Interviewer: The target is a TerB family tellurite resistance protein from the Terrabacteria group.

Its sequence is: MVFLNLLSREEKHYFIDLLIEVIAAGGETNETELQIIKFYKNEMGEDAQRYRKSSHSLEKLIEYFAAKPKAVKNLVFMNVVRASLFDEFYSAEEHFVIEQIQEKFGITNKKKTDIMKIVYAERDLRERAKRVIAE

The starting minibinder is: SEARREFLEKAALVEEGIRRFKANELSDEALSALMLSDFLAYKKVKGDPALKRKFDRIFAAYIEATYQAVRSEDEQ

Predicted complex (target, then binder):
Amino acid sequence: MVFLNLLSREEKHYFIDLLIEVIAAGGETNETELQIIKFYKNEMGEDAQRYRKSSHSLEKLIEYFAAKPKAVKNLVFMNVVRASLFDEFYSAEEHFVIEQIQEKFGITNKKKTDIMKIVYAERDLRERAKRVIAE
Amino acid sequence: SEARREFLEKAALVEEGIRRFKANELSDEALSALMLSDFLAYKKVKGDPALKRKFDRIFAAYIEATYQAVRSEDEQ
Repeated sequence: MVFLNLLSREEKHYFIDLLIEVIAAGGETNETELQIIKFYKNEMGEDAQRYRKSSHSLEKLIEYFAAKPKAVKNLVFMNVVRASLFDEFYSAEEHFVIEQIQEKFGITNKKKTDIMKIVYAERDLRERAKRVIAE
Repeated sequence: SEARREFLEKAALVEEGIRRFKANELSDEALSALMLSDFLAYKKVKGDPALKRKFDRIFAAYIEATYQAVRSEDEQ
């Protein structure tokens, strides 16, 4: 559950723009990354019908969310981290953009650790499920 | 070159930093700062295959060390 339904339409659209810019920081977007973006667009439900990619810079997108309530910032940060760690192509470029987002959102190291535990547990469970299916 | 020397010096600091972090002798914040410094130096020498292999190895080790620290905390 990624909880995008807790965001406003505008926040959902800005989130997709942010995700695209974070992924693009690592270079050309690969097939897996395109499917991740598609997954998040589908999670917008009816709001996806009006989504249009903006021309906002990465810095403007970060600043937009930095002004939001803590729950919104935590949700956005968790999903950016989840998306970046979904495949094996996690780059140093993405890593340091994520740390910039953490700093700008005022996300404490304790909160980051809690989020990382959740994301890693999800990844580990997904890998375990794959092994069970393949047996 | 000066850029190559700078990168290699910062890479050595990250390698030692990873060892110290695993031994609880260096904070996560301090290690992250070393890794960022090395990354910025690496960007100045991008295109050298030998330096790319070294950077990729160091970054992978850094990520693994921080991942194991998160897992270790969770397993308590």

Designer: All structures and shifts in binding discussed here are computed predictions, unconfirmed by measurement.

Interviewer: The first design makes F59G and Y62F in the binder's third helix. F59 rests on the target's S91, A92 and H95, and Y62 on that same histidine. Does this variant bind less well than the start?

Designer: Yes, it is predicted to bind far less well, so the start remains the incumbent. No reliable bound arrangement emerges. Glycine removes a whole ring and tends to loosen a helix, while Y62F removes only a hydroxyl. I suspect the glycine, but the pair doesn't separate them.

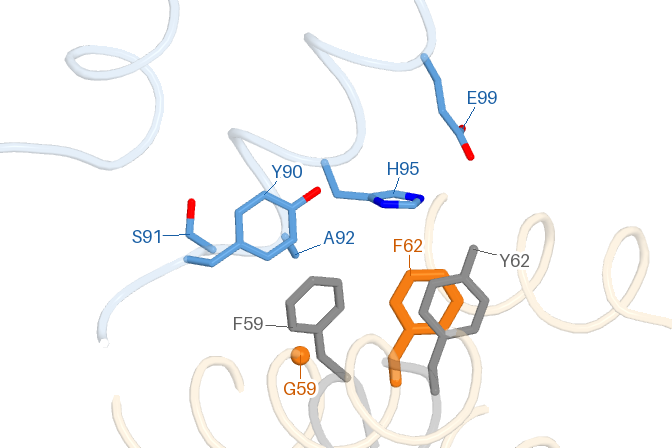
F59G and Y62F beside target Y90, S91, A92, H95 and E99, with old side chains gray, new ones orange and target residues blue. These views use one predicted model apiece and draw its polar contacts as dashes; some don't hold up in repeat predictions, and the text doesn't count them.

Interviewer: Further along that helix, Y67 lies against the target's Y120 and hydrogen-bonds to its D124. Is Y67R predicted to be the better binder?

Designer: No, it is predicted to be comparable, and the incumbent stays. Arginine still lies against target Y120 and forms a salt bridge with D124, but it also approaches the target's positive R123. Attraction and repulsion may roughly cancel.

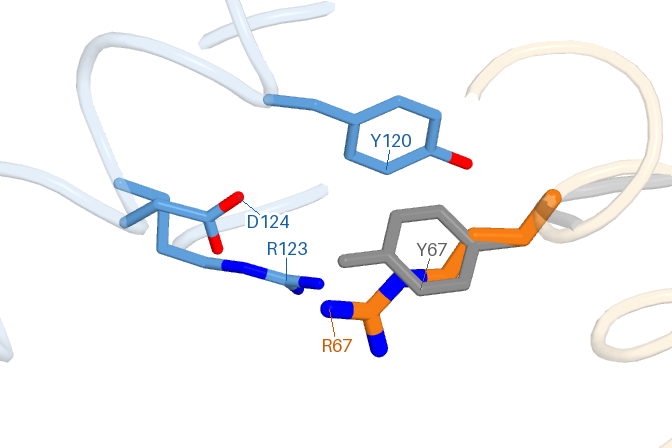
Y67R with target Y120, R123 and D124.

Interviewer: In the binder's second helix, F39 sits against target A92, E93 and F96. With F39K, does the design still hold on as well?

Designer: No, its predicted hold is far weaker, and it has no dependable placement on the target. Lysine might seem a partner for target E93, but a flexible, charged chain is probably a poor cover for the nonpolar A92 and F96.

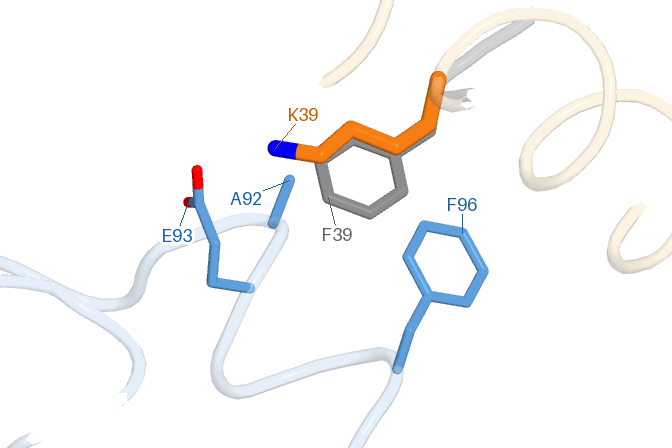
F39K laid onto the earlier design's pose, by target A92, E93 and F96.

Interviewer: F39M offers those same target residues a nonpolar side chain. Is it likely to gain or lose affinity?

Designer: It is expected to lose a great deal, and the bound structure is again uncertain. Being hydrophobic seems insufficient here. The broad, rigid face of phenylalanine may fit against target F96 in a way methionine cannot.

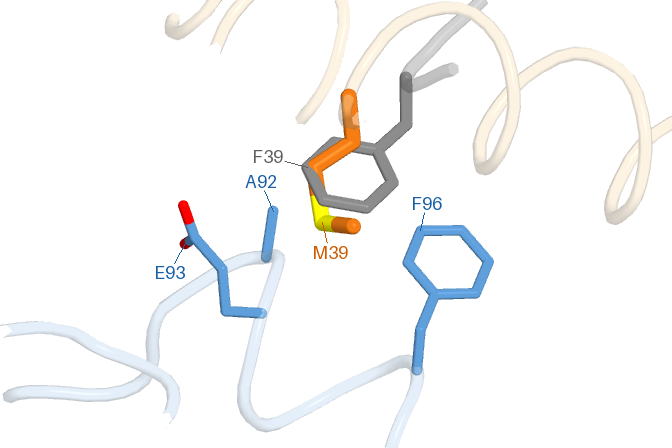
F39M with target A92, E93 and F96.

Interviewer: The binder's M35, in the second helix, touches target F96, and its D74, in the tail after the third helix, touches target K117. Any binding benefit from M35Y with D74W?

Designer: No predicted benefit and no harm, so neither is kept. Y35 now meets target H95, W74 meets target A121, and the binder's F39 loses touch with target E93. The larger rings appear to trade one set of contacts for another.

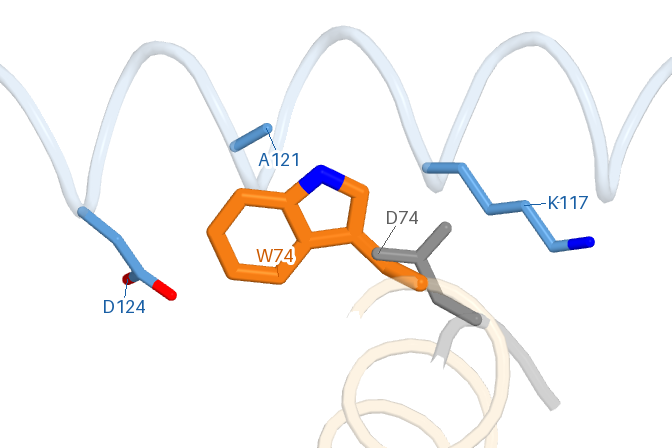
D74W with target K117, A121 and D124.

Interviewer: Next come F55L and D74E. F55, in the third helix, leans on target A92, and D74 on target K117. Does this design bind less well than the incumbent?

Designer: Yes, less well in the prediction, with a placement too uncertain to read contacts from. Leucine may fill the space over target A92 poorly, whereas D74E keeps its charge and only adds length. Still, either could contribute.

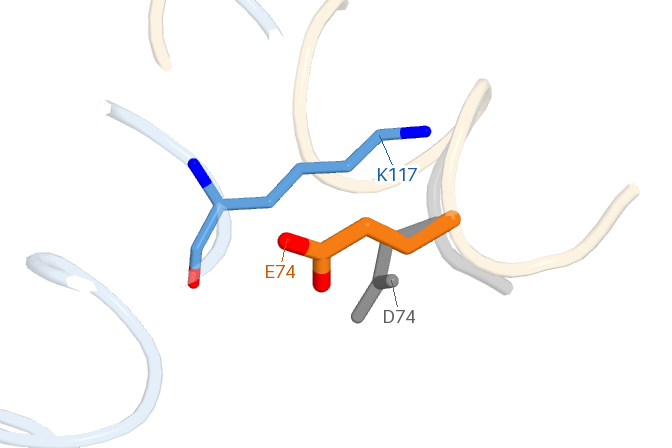
D74E laid onto the earlier design's pose, by target K117.

Interviewer: Take F59Q alone, replacing the ring that covers target S91, A92 and H95. Is that predicted to be the better binder?

Designer: No, it is predicted to be far worse, and no convincing complex forms. This time position 59 is isolated. Glutamine suits a helix well, so the likely problem is putting a polar amide where a ring lay snugly on the target.

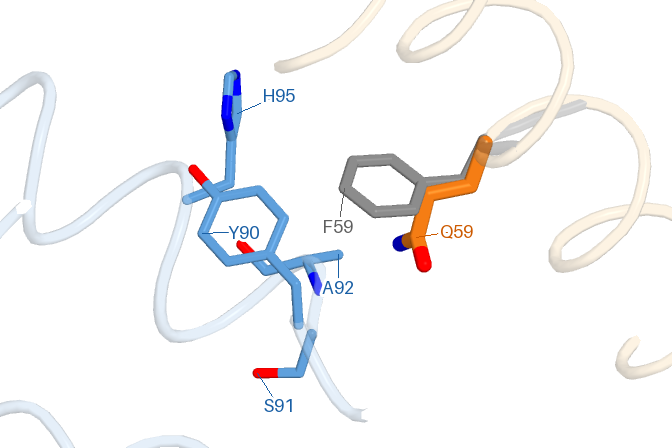
F59Q laid onto the earlier design's pose, by target Y90, S91, A92 and H95.

Interviewer: Back at the binder's F39, over target A92, E93 and F96, does F39I hold on as well as the incumbent?

Designer: No, it is modelled as holding on far less well, without a trustworthy bound position. Isoleucine is shorter and branches near the backbone, so it probably cannot span the patch that the ring covers.

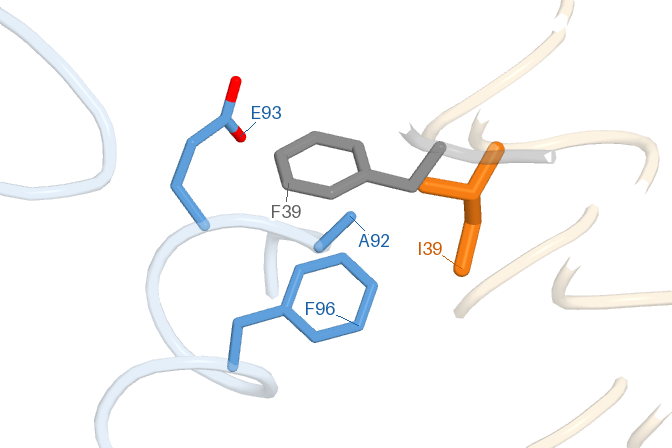
F39I with target A92, E93 and F96.

Interviewer: In the binder's tail, E73 rests against target K117 and forms a salt bridge with it. Assess whether E73S is likely to gain or lose affinity.

Designer: It is predicted to gain, and it becomes the incumbent. Serine hydrogen-bonds to target K117 in place of the salt bridge. Exposed salt bridges often earn little because water competes for both charges, and a short side chain may cost less to hold still.

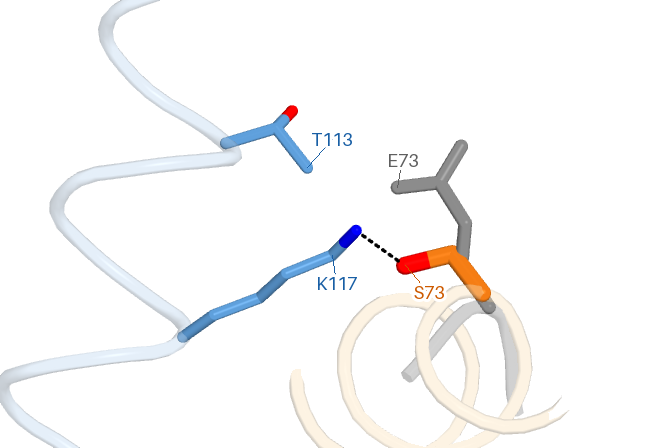
E73S with target T113 and K117.

Interviewer: With S73 in place, the binder's F59 touches target Y90, S91, A92 and H95, and its Y62 touches target H95. Any benefit from F59M with Y62W?

Designer: None. The pair is a large predicted liability and leaves the binding geometry unresolved. Methionine gives up the flat ring, and tryptophan may crowd the area around target H95. I can't divide the blame between them.

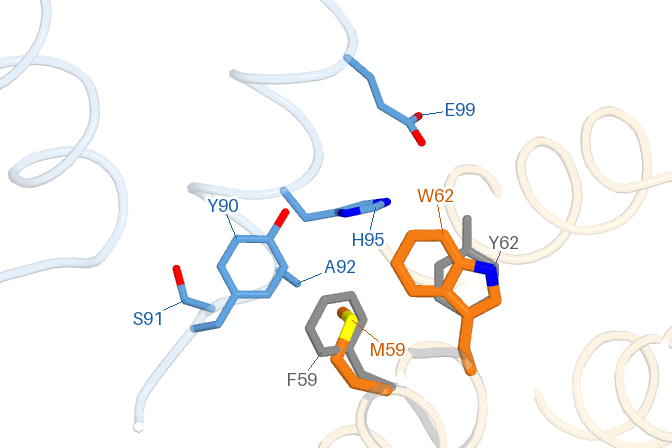
F59M and Y62W laid onto the earlier design's pose, by target Y90, S91, A92, H95 and E99.

Interviewer: Y67R comes up again on this incumbent, where Y67 still meets target Y120 and hydrogen-bonds to D124. Does the variant bind less well?

Designer: No, about as well by prediction, and it isn't adopted. Arginine keeps the contact with target Y120 and again sits near R123, now without the salt bridge to D124. That weakens the idea of cancelling charges; preserving the Y120 contact may matter more.

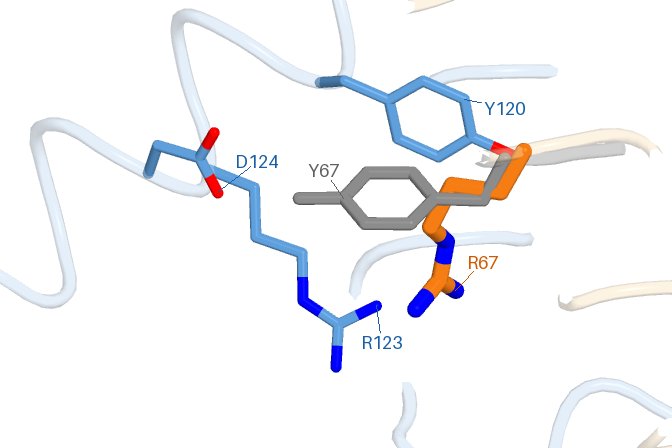
Y67R beside target Y120, R123 and D124.

Interviewer: R71, near the end of the binder's third helix, only grazes target D124. Is R71L predicted to be the better binder?

Designer: Yes, predicted better, so L71 joins S73 in the incumbent. Leucine makes no consistent contact with the target in this design, so the contacts don't explain the gain. Removing a positive charge near a target helix rich in lysine and arginine could help, but that is conjecture.

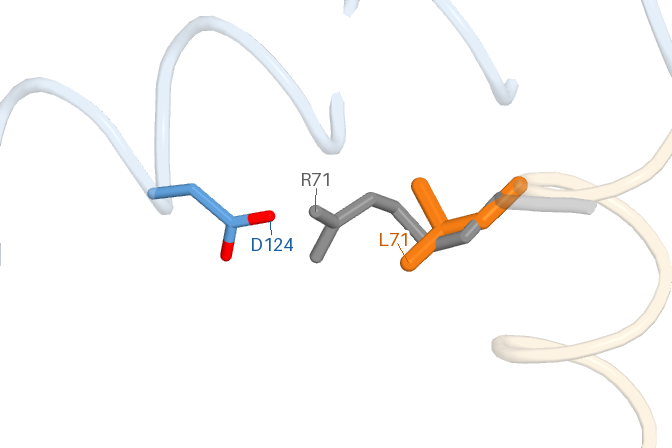
R71L with target D124.

Interviewer: E75, in the binder's tail, has no lasting contact with the target. Does E75D hold on as well as before?

Designer: Yes, just as well in the model, and the incumbent keeps E75. Aspartate touches target K117 and forms a salt bridge with it, but also comes near the target's negative D114. That repulsion may offset whatever the bridge offers.

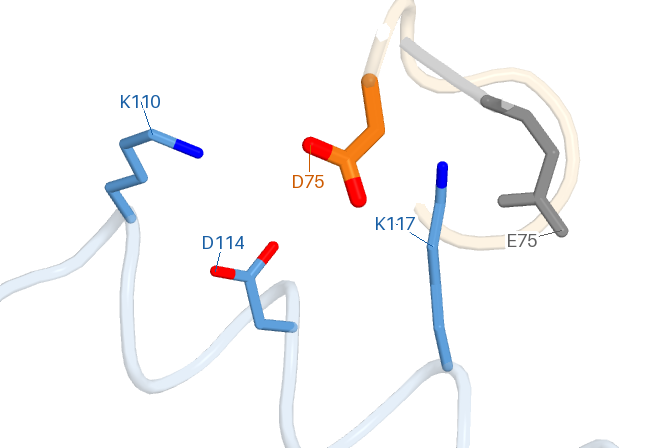
E75D with target K110, D114 and K117.

Interviewer: Now assess F39V, at the ring that meets target A92, E93 and F96. Is affinity likely to rise or fall?

Designer: It is expected to fall steeply, with no credible docked arrangement. Valine is smaller still than isoleucine. Since lysine, methionine, isoleucine and valine all fare badly, this patch seems to need the size and flat shape of the ring.

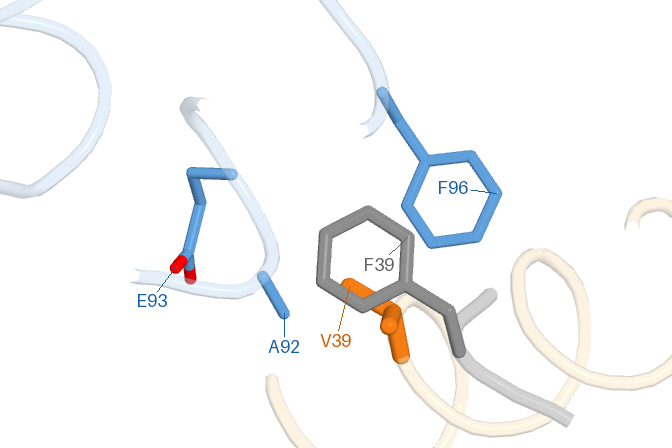
F39V with target A92, E93 and F96.

Interviewer: The binder's Y67 contacts target Y120 and D124, while its D74 now just brushes target K117. Any benefit from Y67F with D74N?

Designer: None, the pair is predicted to weaken binding. F67 loses the hydrogen bond to target D124 and nestles among L85, Y90, M116 and Y120, while N74 still only brushes target K117. Elsewhere, binder I63 gains target H95 and binder L71 gains target Y120, but binder V70 leaves target K117 and Y120 for T113. The helix may be settling less favorably despite its new contacts, though neither change is isolated.

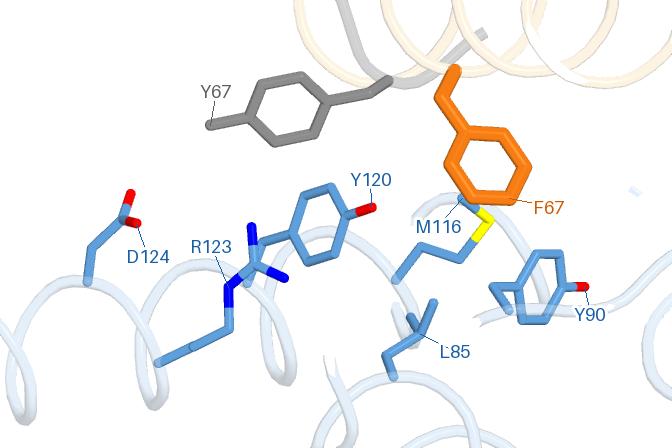
Y67F with target L85, Y90, M116, Y120, R123 and D124.

Interviewer: At the same two positions, starting from the same contacts with target Y120, D124 and K117, take Y67R with D74P. Does this design bind less well than the incumbent?

Designer: No, it is predicted to bind better, and both changes carry forward. R67 lies on target Y120, still near R123, and P74 makes a backbone hydrogen bond to target K117. Binder I63 also picks up target H95, and binder Q76 reaches target K110. Proline restricts the backbone and may hold the tail in a useful shape. Y67R alone is neutral in the earlier designs, which hints at proline, but the gain belongs to the pair.

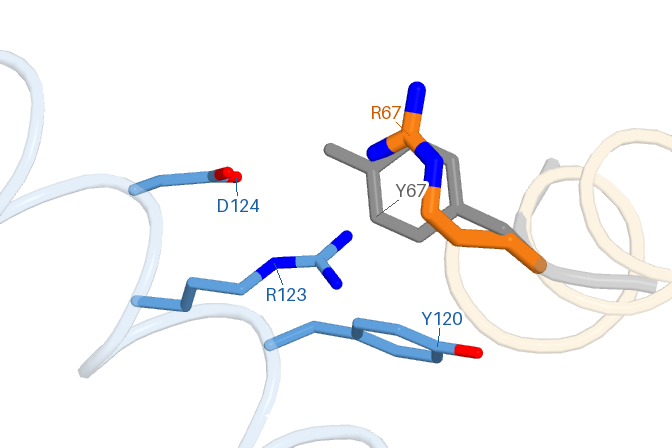
Y67R near target Y120, R123 and D124.

Interviewer: I63, in the third helix, now touches target Y90 and H95, and the binder's S73 hydrogen-bonds to target K117 through both backbone and side chain. Is I63R with S73K predicted to be the better binder?

Designer: No, predicted far worse. R63 keeps target Y90 but loses H95 and brings its charge near the target's R123. K73 retains only the backbone bond to target K117. Both add positive charge beside positive target residues while giving up a contact, so either could be costly.

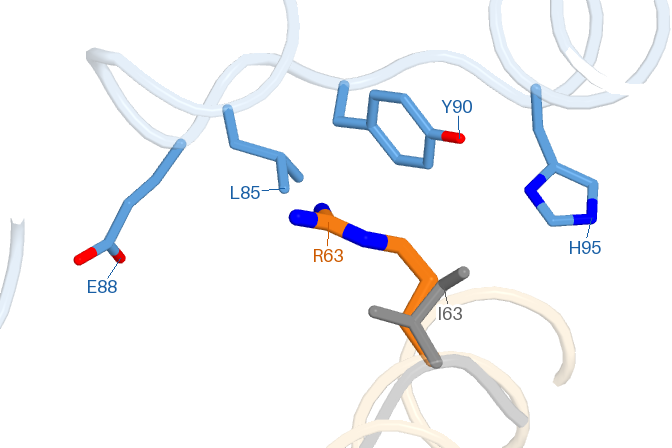
I63R with target L85, E88, Y90 and H95.

Interviewer: The binder's M35 rests on target F96, and its F59 on target Y90, S91, A92 and H95. With M35I and F59Y, does the design hold on as well?

Designer: No, its computed hold is far weaker, and the incumbent stands. I35 still touches target F96. Y59 keeps target S91, A92 and H95 and hydrogen-bonds to the S91 backbone, but loses Y90, while binder I63 loses target H95. Accommodating the hydroxyl may displace the ring, or the branched isoleucine may suit its helix poorly. The pair leaves that open.

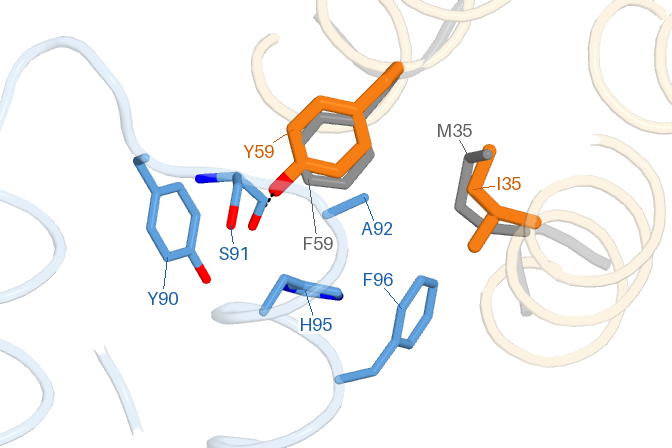
F59Y and M35I with target Y90, S91, A92, H95 and F96.

Interviewer: Which design ranks best overall?

Designer: The one carrying Y67R, R71L, E73S and D74P. It is predicted to bind far better than the start, and its interface is modelled with confidence.

Its sequence is: SEARREFLEKAALVEEGIRRFKANELSDEALSALMLSDFLAYKKVKGDPALKRKFDRIFAAYIEATRQAVLSSPEQ

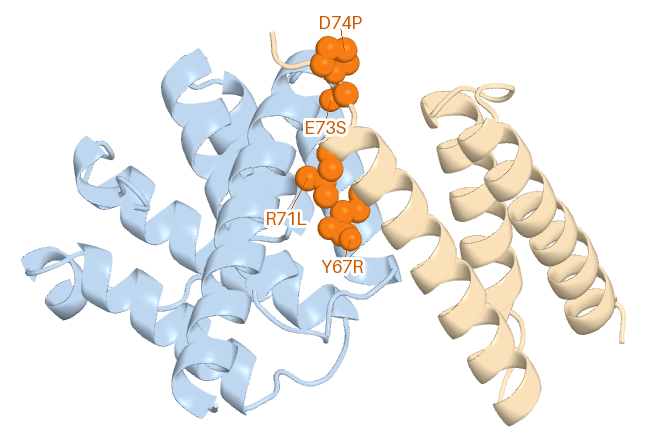
The whole final complex, with the target pale blue, the binder pale orange and side chains that differ from the start as orange spheres.

Interviewer: What does this target want from a binder?

Designer: The predictions favor an aromatic, largely nonpolar face against the target's stretch from Y90 to F96. The clearest preferences are phenylalanine at binder position 39, over target A92, E93 and F96, and at 59, over target Y90, S91, A92 and H95. Around them, the binder's M35 and L36 cover target F96, F55 meets target A92, Y62 meets target H95, and I63 spans target Y90 and H95. The binder's E29 and S32 add hydrogen bonds to target N109 and E99, respectively, though no change probes them.

On the target's other contacted helix, Y120 accepts tyrosine or arginine at binder position 67, with the nonpolar V70 and L71 alongside. In the tail, the predictions favor a small polar serine at 73 and, together with R67, proline at 74, with both tail residues hydrogen-bonding to target K117.

They disfavor trading F39 for an aliphatic or charged chain, or F59 for a polar one, and every paired change involving F55 or F59 also fares poorly. So does adding positive charge at 63 and 73 together. A new salt bridge or hydrogen bond is no assurance of better predicted binding; the designs that rank highest leave the central rings intact and adjust the end of the third helix and the tail.